Client: The target is a DUF5655 domain-containing protein from Actinomycetes. Its surface mixes arginines and lysines with aromatic and aliphatic side chains, so how should a small helical binder balance charge against nonpolar contact?

The target sequence: MSAILDGMPTRWTCPRCDREFARAGQGHTCVPGCTVEETFAGKAPWQRSVYDAVLEHLRTLGDVHEDAVKVGVFLKRDRKLAELRPRSRDVLVYLWLPSPVETARIAPASWASGPRVGHKLSLRAVSDVDDEVRGWLTAAFAVS

The starting binder, 67 residues long: QTRLERLQAMVDEFDELLARFKRGEVSAERLARLQLEIYNAPWGDDEDDEVLDRMIRLSSEFDELIQ

Predicted structure:
């Protein structure tokens, strides 16, 4: 049973950027919002496929809000769990994980206060969204 | 000045303003304006990674503080 859909509070729309957030006055990078289609306009189709594969996995876990701006998409539950930025040669992904992980594919990129650690990985093909990446997405989802 | 040097300078300014914000010396609005300017700057790919990572950290820290 998904209590989130039935019990979710009304989302707040920032009067400056017109983007929606879970809480009134929620901190955010205040840039003009757009649609996911607009974020990926002019990008290669494989980059949109990478994005769709990430969302497909996350949606098996539960609801995720897609908060799109021109340069990328923030993926949110109560807090941001990921940020995806389509660039010329990759889709750059920041993930917030419960502890530091360092492998050939992922490494800590930033430190947020509290229990979560920002990480960075580069996805260069749809096949890069594999079981390992899906595992990290699951971990990010769990602590958001 | 190169594109990357300009990006570094903007992020350095944000870093300094964030420290001043924590001391109550500048407004959240001033940081939000610079944050927007930086996010709209002409970011490249891998060659900008160090500066981008730093900005993502600083931006996330600011966002947490104004919540």
């Amino acid at each position: 049973m998904s209590a989130i859909l039935d019990g979710m509070p009304t989302r707040w729309t920032c009067p400056r950027c017109d983007r929606e957030f879970a809480r009134a006055g929620q901190g955010h990078t205040c840039v003009p919002g757009c649609t996911v289609e607009e974020t990926f306009a002019g990008k290669a189709p494989w980059q949109r496929s990478v994005y769709d594969a990430v969302l497909e996995h996350l949606r098996t876990l539960g609801d995720v809000h897609e908060d799109a701006v021109k340069v990328g998409v923030f993926l949110k539950r109560d807090r941001k769990l990921a940020e995806l930025r389509p660039r010329s040669r990759d889709v750059l992904v920041y993930l917030w994980l419960p502890s530091p992980v360092e492998t050939a594919r992922i490494a800590p990129a930033s430190w947020a206060s509290g229990p979560r650690v920002g990480h960075k990985l580069s996805l260069r093909a749809v096949s890069d969204v594999d079981d390992e990446v899906r595992g990290w997405l699951t971990a990010a989802f769990a602590v958001s | 000045q190169t594109r990357l040097e300009r990006l570094q300078a903007m992020v350095d300014e944000f870093d300094e303003l964030l420290a001043r914000f924590k001391r109550g010396e500048v407004s959240a609005e001033r940081l939000a304006r610079l944050q927007l300017e930086i996010y709209n700057a002409p970011w490249g790919d891998d060659e900008d990674d160090e500066v981008l990572d730093r900005m993502i950290r600083l931006s996330s820290e600011f966002d947490e503080l104004i919540q």

Consultant: Each design mutates the best one so far, the incumbent, and is compared with it. Every structure and binding effect here is a model's prediction, not a measurement.

Client: Take D53→Y with D63→I, in the binder's third helix. D53 hydrogen-bonds to target Y94 and pairs with K120; D63 hydrogen-bonds to target T29.

Consultant: Predicted binding is sharply reduced, and the model cannot place the binder reliably. Losing polar partners at both positions may explain it.

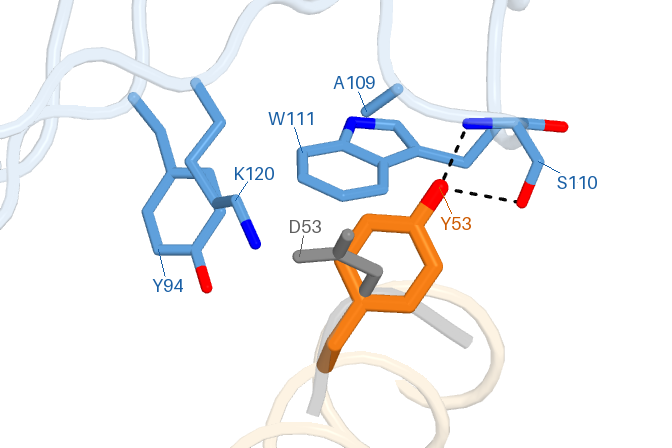
D53→Y near target Y94 and K120, with the old side chain gray, the new one orange and target residues blue. Here and below, any dashes link polar atoms that lie close in one sampled model; only those that persist from model to model count as bonds in the text.

Client: What about E29→D and L36→F in the second helix? E29 forms a salt bridge with target R16, and L36 rests against target V31.

Consultant: The calculation sees little difference. Aspartate keeps the bridge, and phenylalanine adds target P32 without evident benefit.

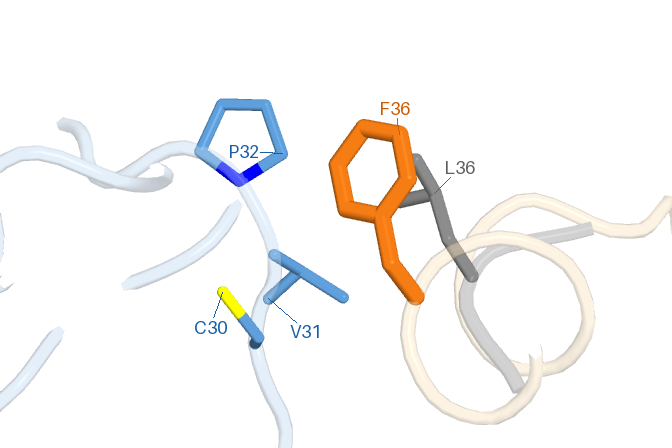
L36→F beside target V31 and P32.

Client: And D49→L with D53→V? Third-helix D49 pairs with target R87 and K120, while D53 binds Y94 and K120.

Consultant: This design is far less likely to bind, by the model, and its placement is uncertain. Nonpolar side chains presumably leave that positive patch uncompensated.

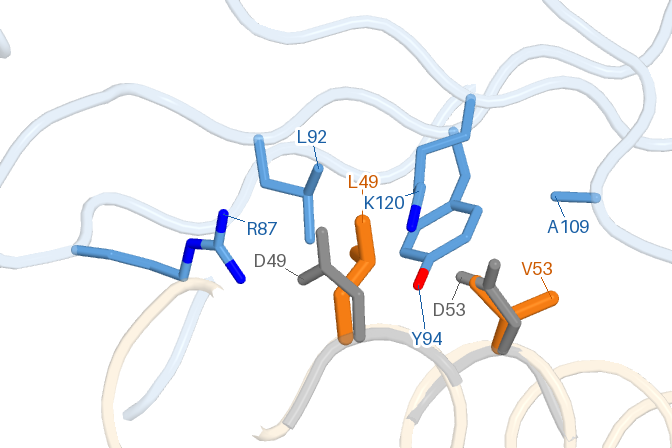
D49→L and D53→V overlaid on the incumbent's pose, near target R87, Y94 and K120.

Client: How do E29→P and L36→Q fare, replacing the partners of target R16 and V31?

Consultant: Predicted binding is essentially unchanged. Proline makes no lasting contact and glutamine touches target C30, so the R16 bridge looks dispensable.

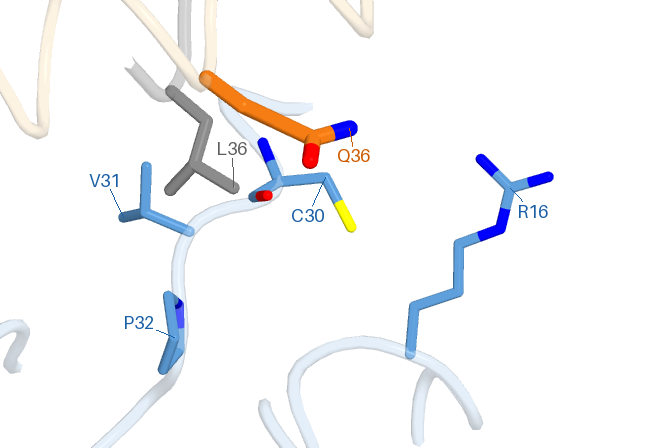
L36→Q near target C30 and V31.

Client: Now E29→D, E47→L and S59→L. Besides E29's bridge to R16, third-helix S59 hydrogen-bonds to target T29; E47 has no regular partner.

Consultant: The calculation strongly disfavors them and finds no trustworthy pose. E29→D is tolerated earlier, so suspicion falls on the leucines, which remove a charge and a hydroxyl.

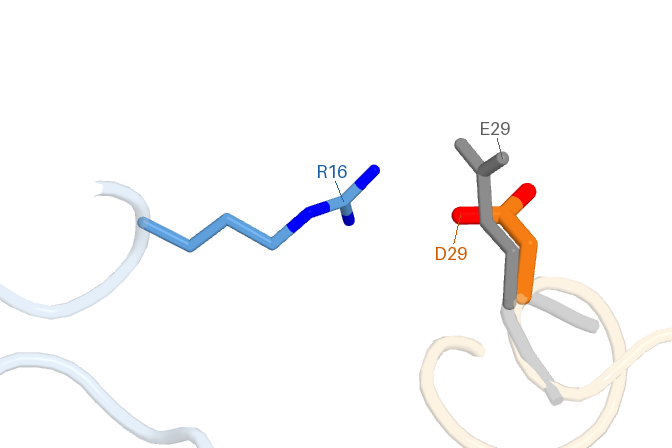
E29→D overlaid on the incumbent's pose, beside target R16.

Client: What of D49→Y and R57→L? D49 bridges target R87 and K120, and third-helix R57 lies against S110.

Consultant: They are expected to hurt, and the binding geometry is unresolved. Losing the acid at 49 is a plausible cause, though R57→L may contribute.

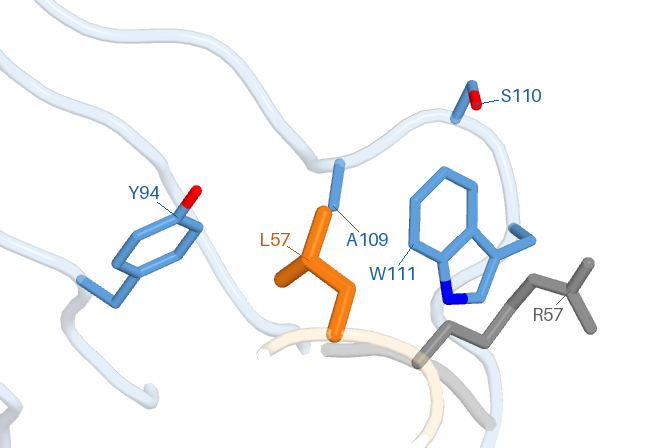
R57→L near target S110 and W111.

Client: And E29→A with Y39→K? E29 pairs with target R16; second-helix Y39 leans on target T29.

Consultant: Predicted binding drops, with no dependable pose. Since position 29 tolerates proline, the likelier problem is trading an aromatic ring for a positive charge near a basic surface.

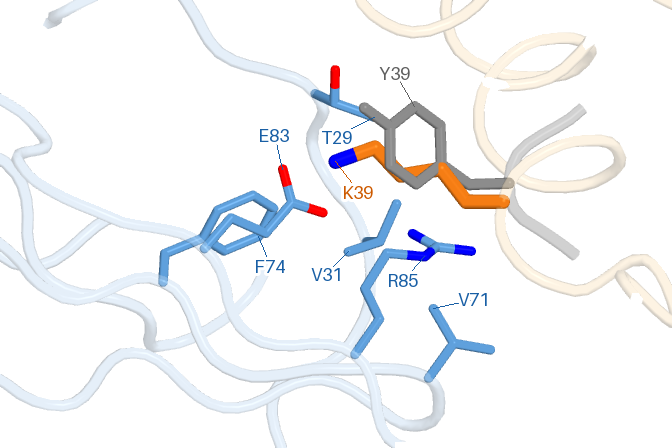
Y39→K near target T29, F74 and E83.

Client: Consider L36→M and D53→T, at the contacts with target V31 and with Y94 and K120.

Consultant: The design is about as likely to bind, by the model. Methionine keeps V31. Threonine loses the salt bridge but retains the Y94 hydrogen bond and touches A109, suggesting a small polar residue suffices. Binder Q67 also gains a bond to target R23, while L52 leaves Y94.

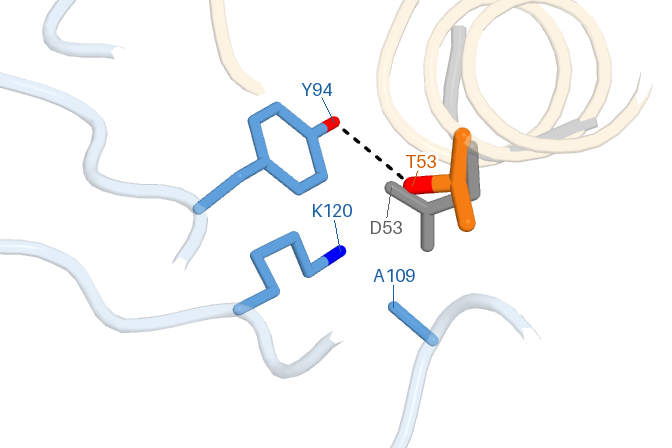
D53→T among target Y94, A109 and K120.

Client: What happens with L36→A and E64→D? L36 touches target V31; third-helix E64 has no steady partner.

Consultant: Predicted binding is improved, making this the incumbent. Alanine only grazes target residues 29 to 31, D64 hydrogen-bonds to S113, and binder Y39 gains V69 and V71. The smaller side chain may let Y39 settle closer, but neither mutation is isolated.

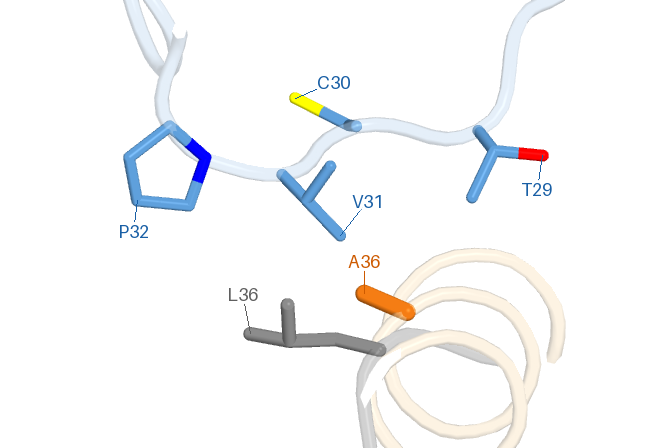
L36→A beside target T29, C30 and V31.

Client: Then D45→A and D53→M? Loop residue D45 hydrogen-bonds to target S88 and the backbone of S88 and R89; D53 still holds Y94 and K120.

Consultant: They are expected to hurt badly, and no reliable pose emerges. Neither replacement can likely reproduce those hydrogen bonds.

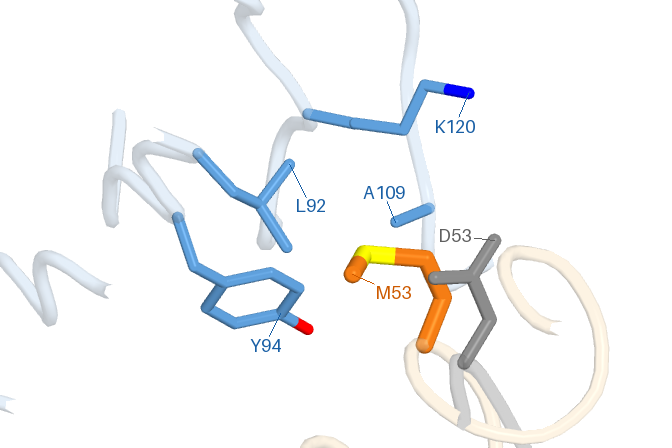
D53→M near target Y94 and K120.

Client: How about Q35→T, S60→K and I66→L? Second-helix Q35 touches target T29; in the third helix, S60 brushes W96 and I66 meets G27.

Consultant: The calculation disfavors this set. T35 skims target V31, K60 skims S113, and L66 loses contact. Binder Y39 also lets go of V69, F74 and E83, which may be the main cost.

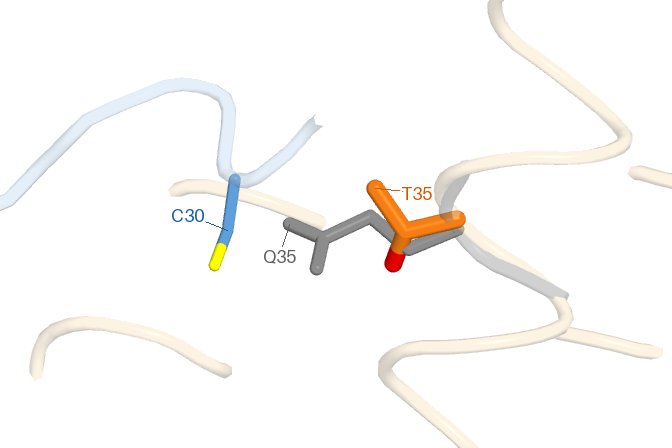
Q35→T near target C30, with the old binder overlaid on the new pose.

Client: And I56→V with D64→E? Third-helix I56 sits against target Y94, and D64 bonds to S113.

Consultant: This design is more likely to bind, by the model, and becomes the incumbent. Valine keeps Y94, while the restored glutamate only brushes A112 and S113. These contacts do not explain the gain.

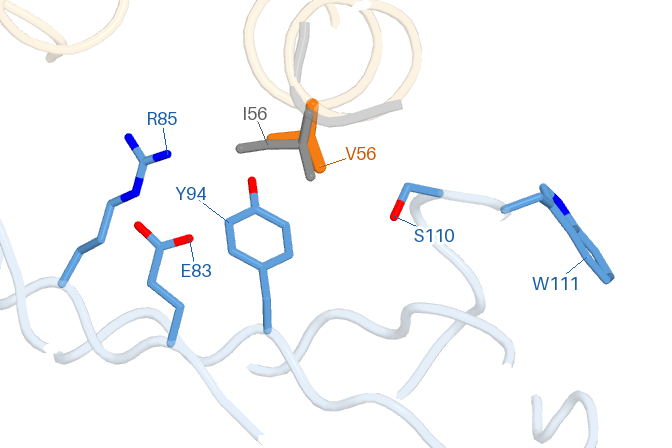
I56→V beside target Y94.

Client: Take A36→L, D49→E and L52→A. A36 grazes target residues 29 to 31, D49 pairs with R87 and K120, and third-helix L52 lightly touches R85, R87, L92 and Y94.

Consultant: Predicted binding is greatly improved, and all three carry forward. L36 regains V31, A52 skims R85 and Y94, and E49 keeps both bridges while packing against L92 and K120. The binder shifts, giving up its R16 bridge and the Q35 and Y39 contacts with target T29. Y39 now makes a backbone hydrogen bond with V71 and presses on E83, and binder N40 bonds to K70's backbone. A longer acid beside a smaller neighbor may permit this seating, though the credit cannot be divided.

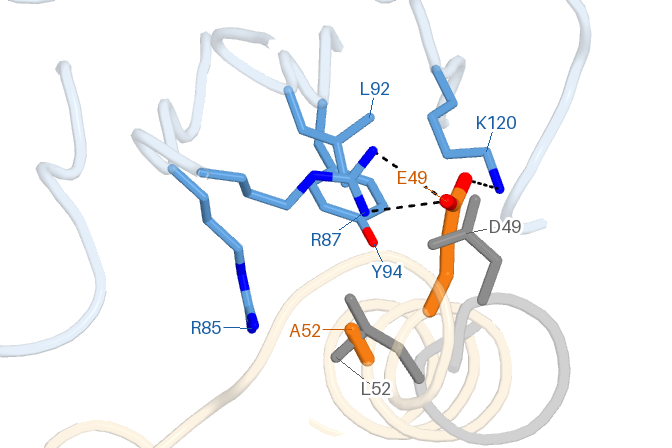
D49→E and L52→A among target R85, R87, L92, Y94 and K120.

Client: What about Q35→R and N40→L in the second helix? Q35 now lacks a partner, and N40 bonds to target K70's backbone.

Consultant: The calculation strongly disfavors them. R35 finds no partner, L40 moves to target V31 and V69, and the pose shifts, costing Y39 its V69 contact and its bonds to V71 and E83. The asparagine's amide probably helps align this helix.

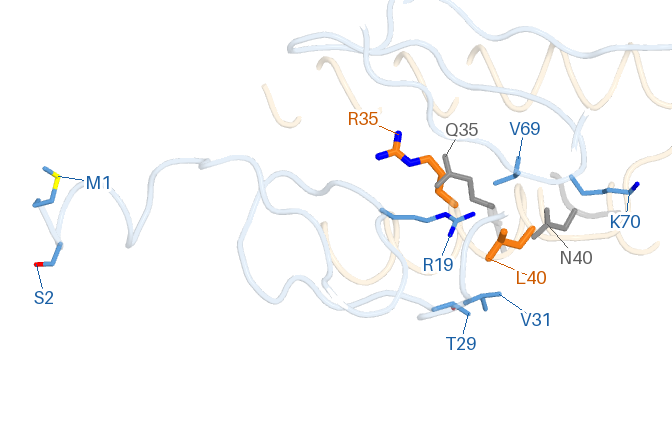
Q35→R and N40→L with target V31, V69 and K70.

Client: And Q35→I, Y39→K and E49→W? Q35 is free, Y39 engages target V69, V71, F74 and E83, and E49 bridges R87 and K120.

Consultant: Predicted binding falls steeply, leaving the pose in doubt. The aromatic packing and the paired charges go together, so either loss could be responsible.

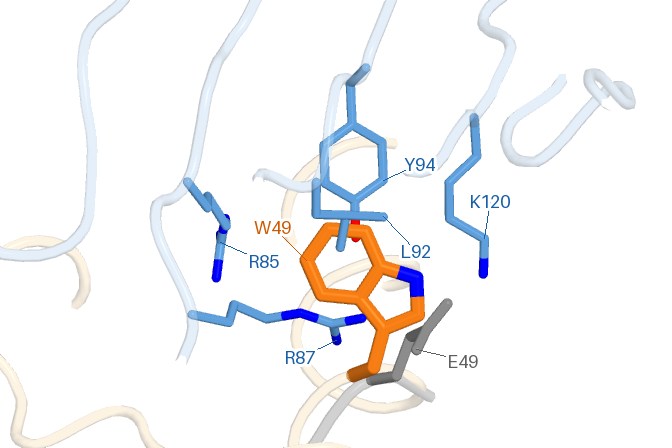
E49→W overlaid on the incumbent's pose, near target R87, L92 and K120.

Client: How do A32→L, S60→W and Q67→R fare? Second-helix A32 grazes target T29, S60 hydrogen-bonds to W96, and terminal Q67 brushes D78 and R79.

Consultant: They are expected to make little difference, so the incumbent stays. L32 reaches target G27 and H28, W60 lies against W96 and R116, and binder D63 pairs with K80. Those gains may be offset by the lost hydrogen bond and by R67 sitting beside the like-charged R79.

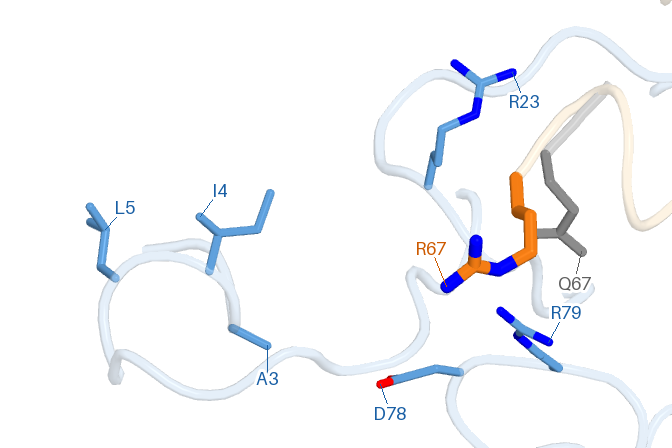
Q67→R near target D78 and R79.

Client: What of W43→I and D45→N in the loop? W43 rests on target V71; D45 touches R87 and hydrogen-bonds to S88.

Consultant: The design is much less likely to bind, by the model. I43 merely skims R85 and N45 skims R87, while Y39 loses its V71 bond and N40 its packing against K70. The large ring, the charge or both seem to steady this region.

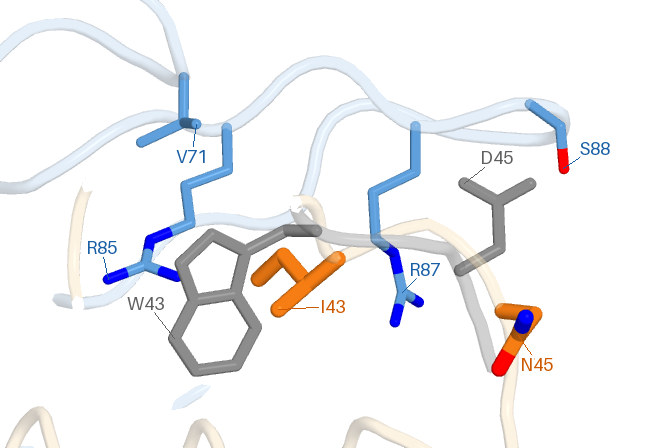
W43→I and D45→N near target V71, R85, R87 and S88.

Client: Which design comes out best?

Consultant: The one from A36→L, D49→E and L52→A, with a confidently modelled interface and far better predicted binding than the start. Its net mutations are D49→E, L52→A and I56→V.

Its sequence: QTRLERLQAMVDEFDELLARFKRGEVSAERLARLQLEIYNAPWGDDEDEEVADRMVRLSSEFDELIQ

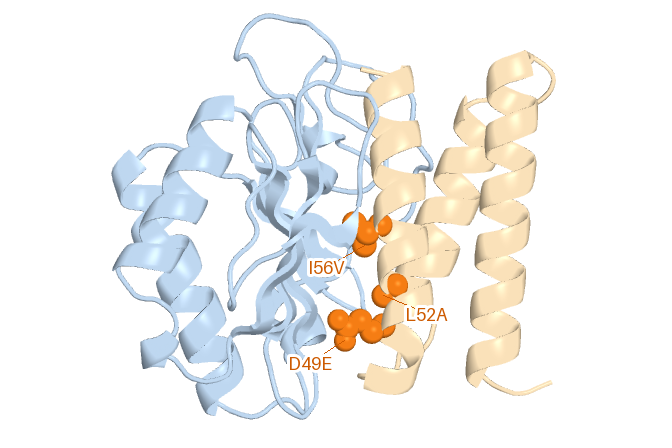
The final complex, with the target pale blue, the binder pale orange and side chains differing from the start as orange spheres.

Client: So what does this target want?

Consultant: The predictions favor acids along its basic patch: binder D45 at target S88, D46 at R87 and R89, and E49 between R87 and K120. Position 53 suits aspartate or threonine, bonding to Y94. They also favor Y39 against V69, F74 and E83, N40 at K70's backbone, and W43 on V71, with compact A52 and V56 near Y94. Binder positions 29 and 36 are permissive, and extra bulk at 32 and 60 brings no evident gain.

Designs with lysine at 39, nonpolar or aromatic residues at 49 or 53, or no acid at 45 are all disfavored. Those mutations always come with others, so avoiding them is an inference from the pattern.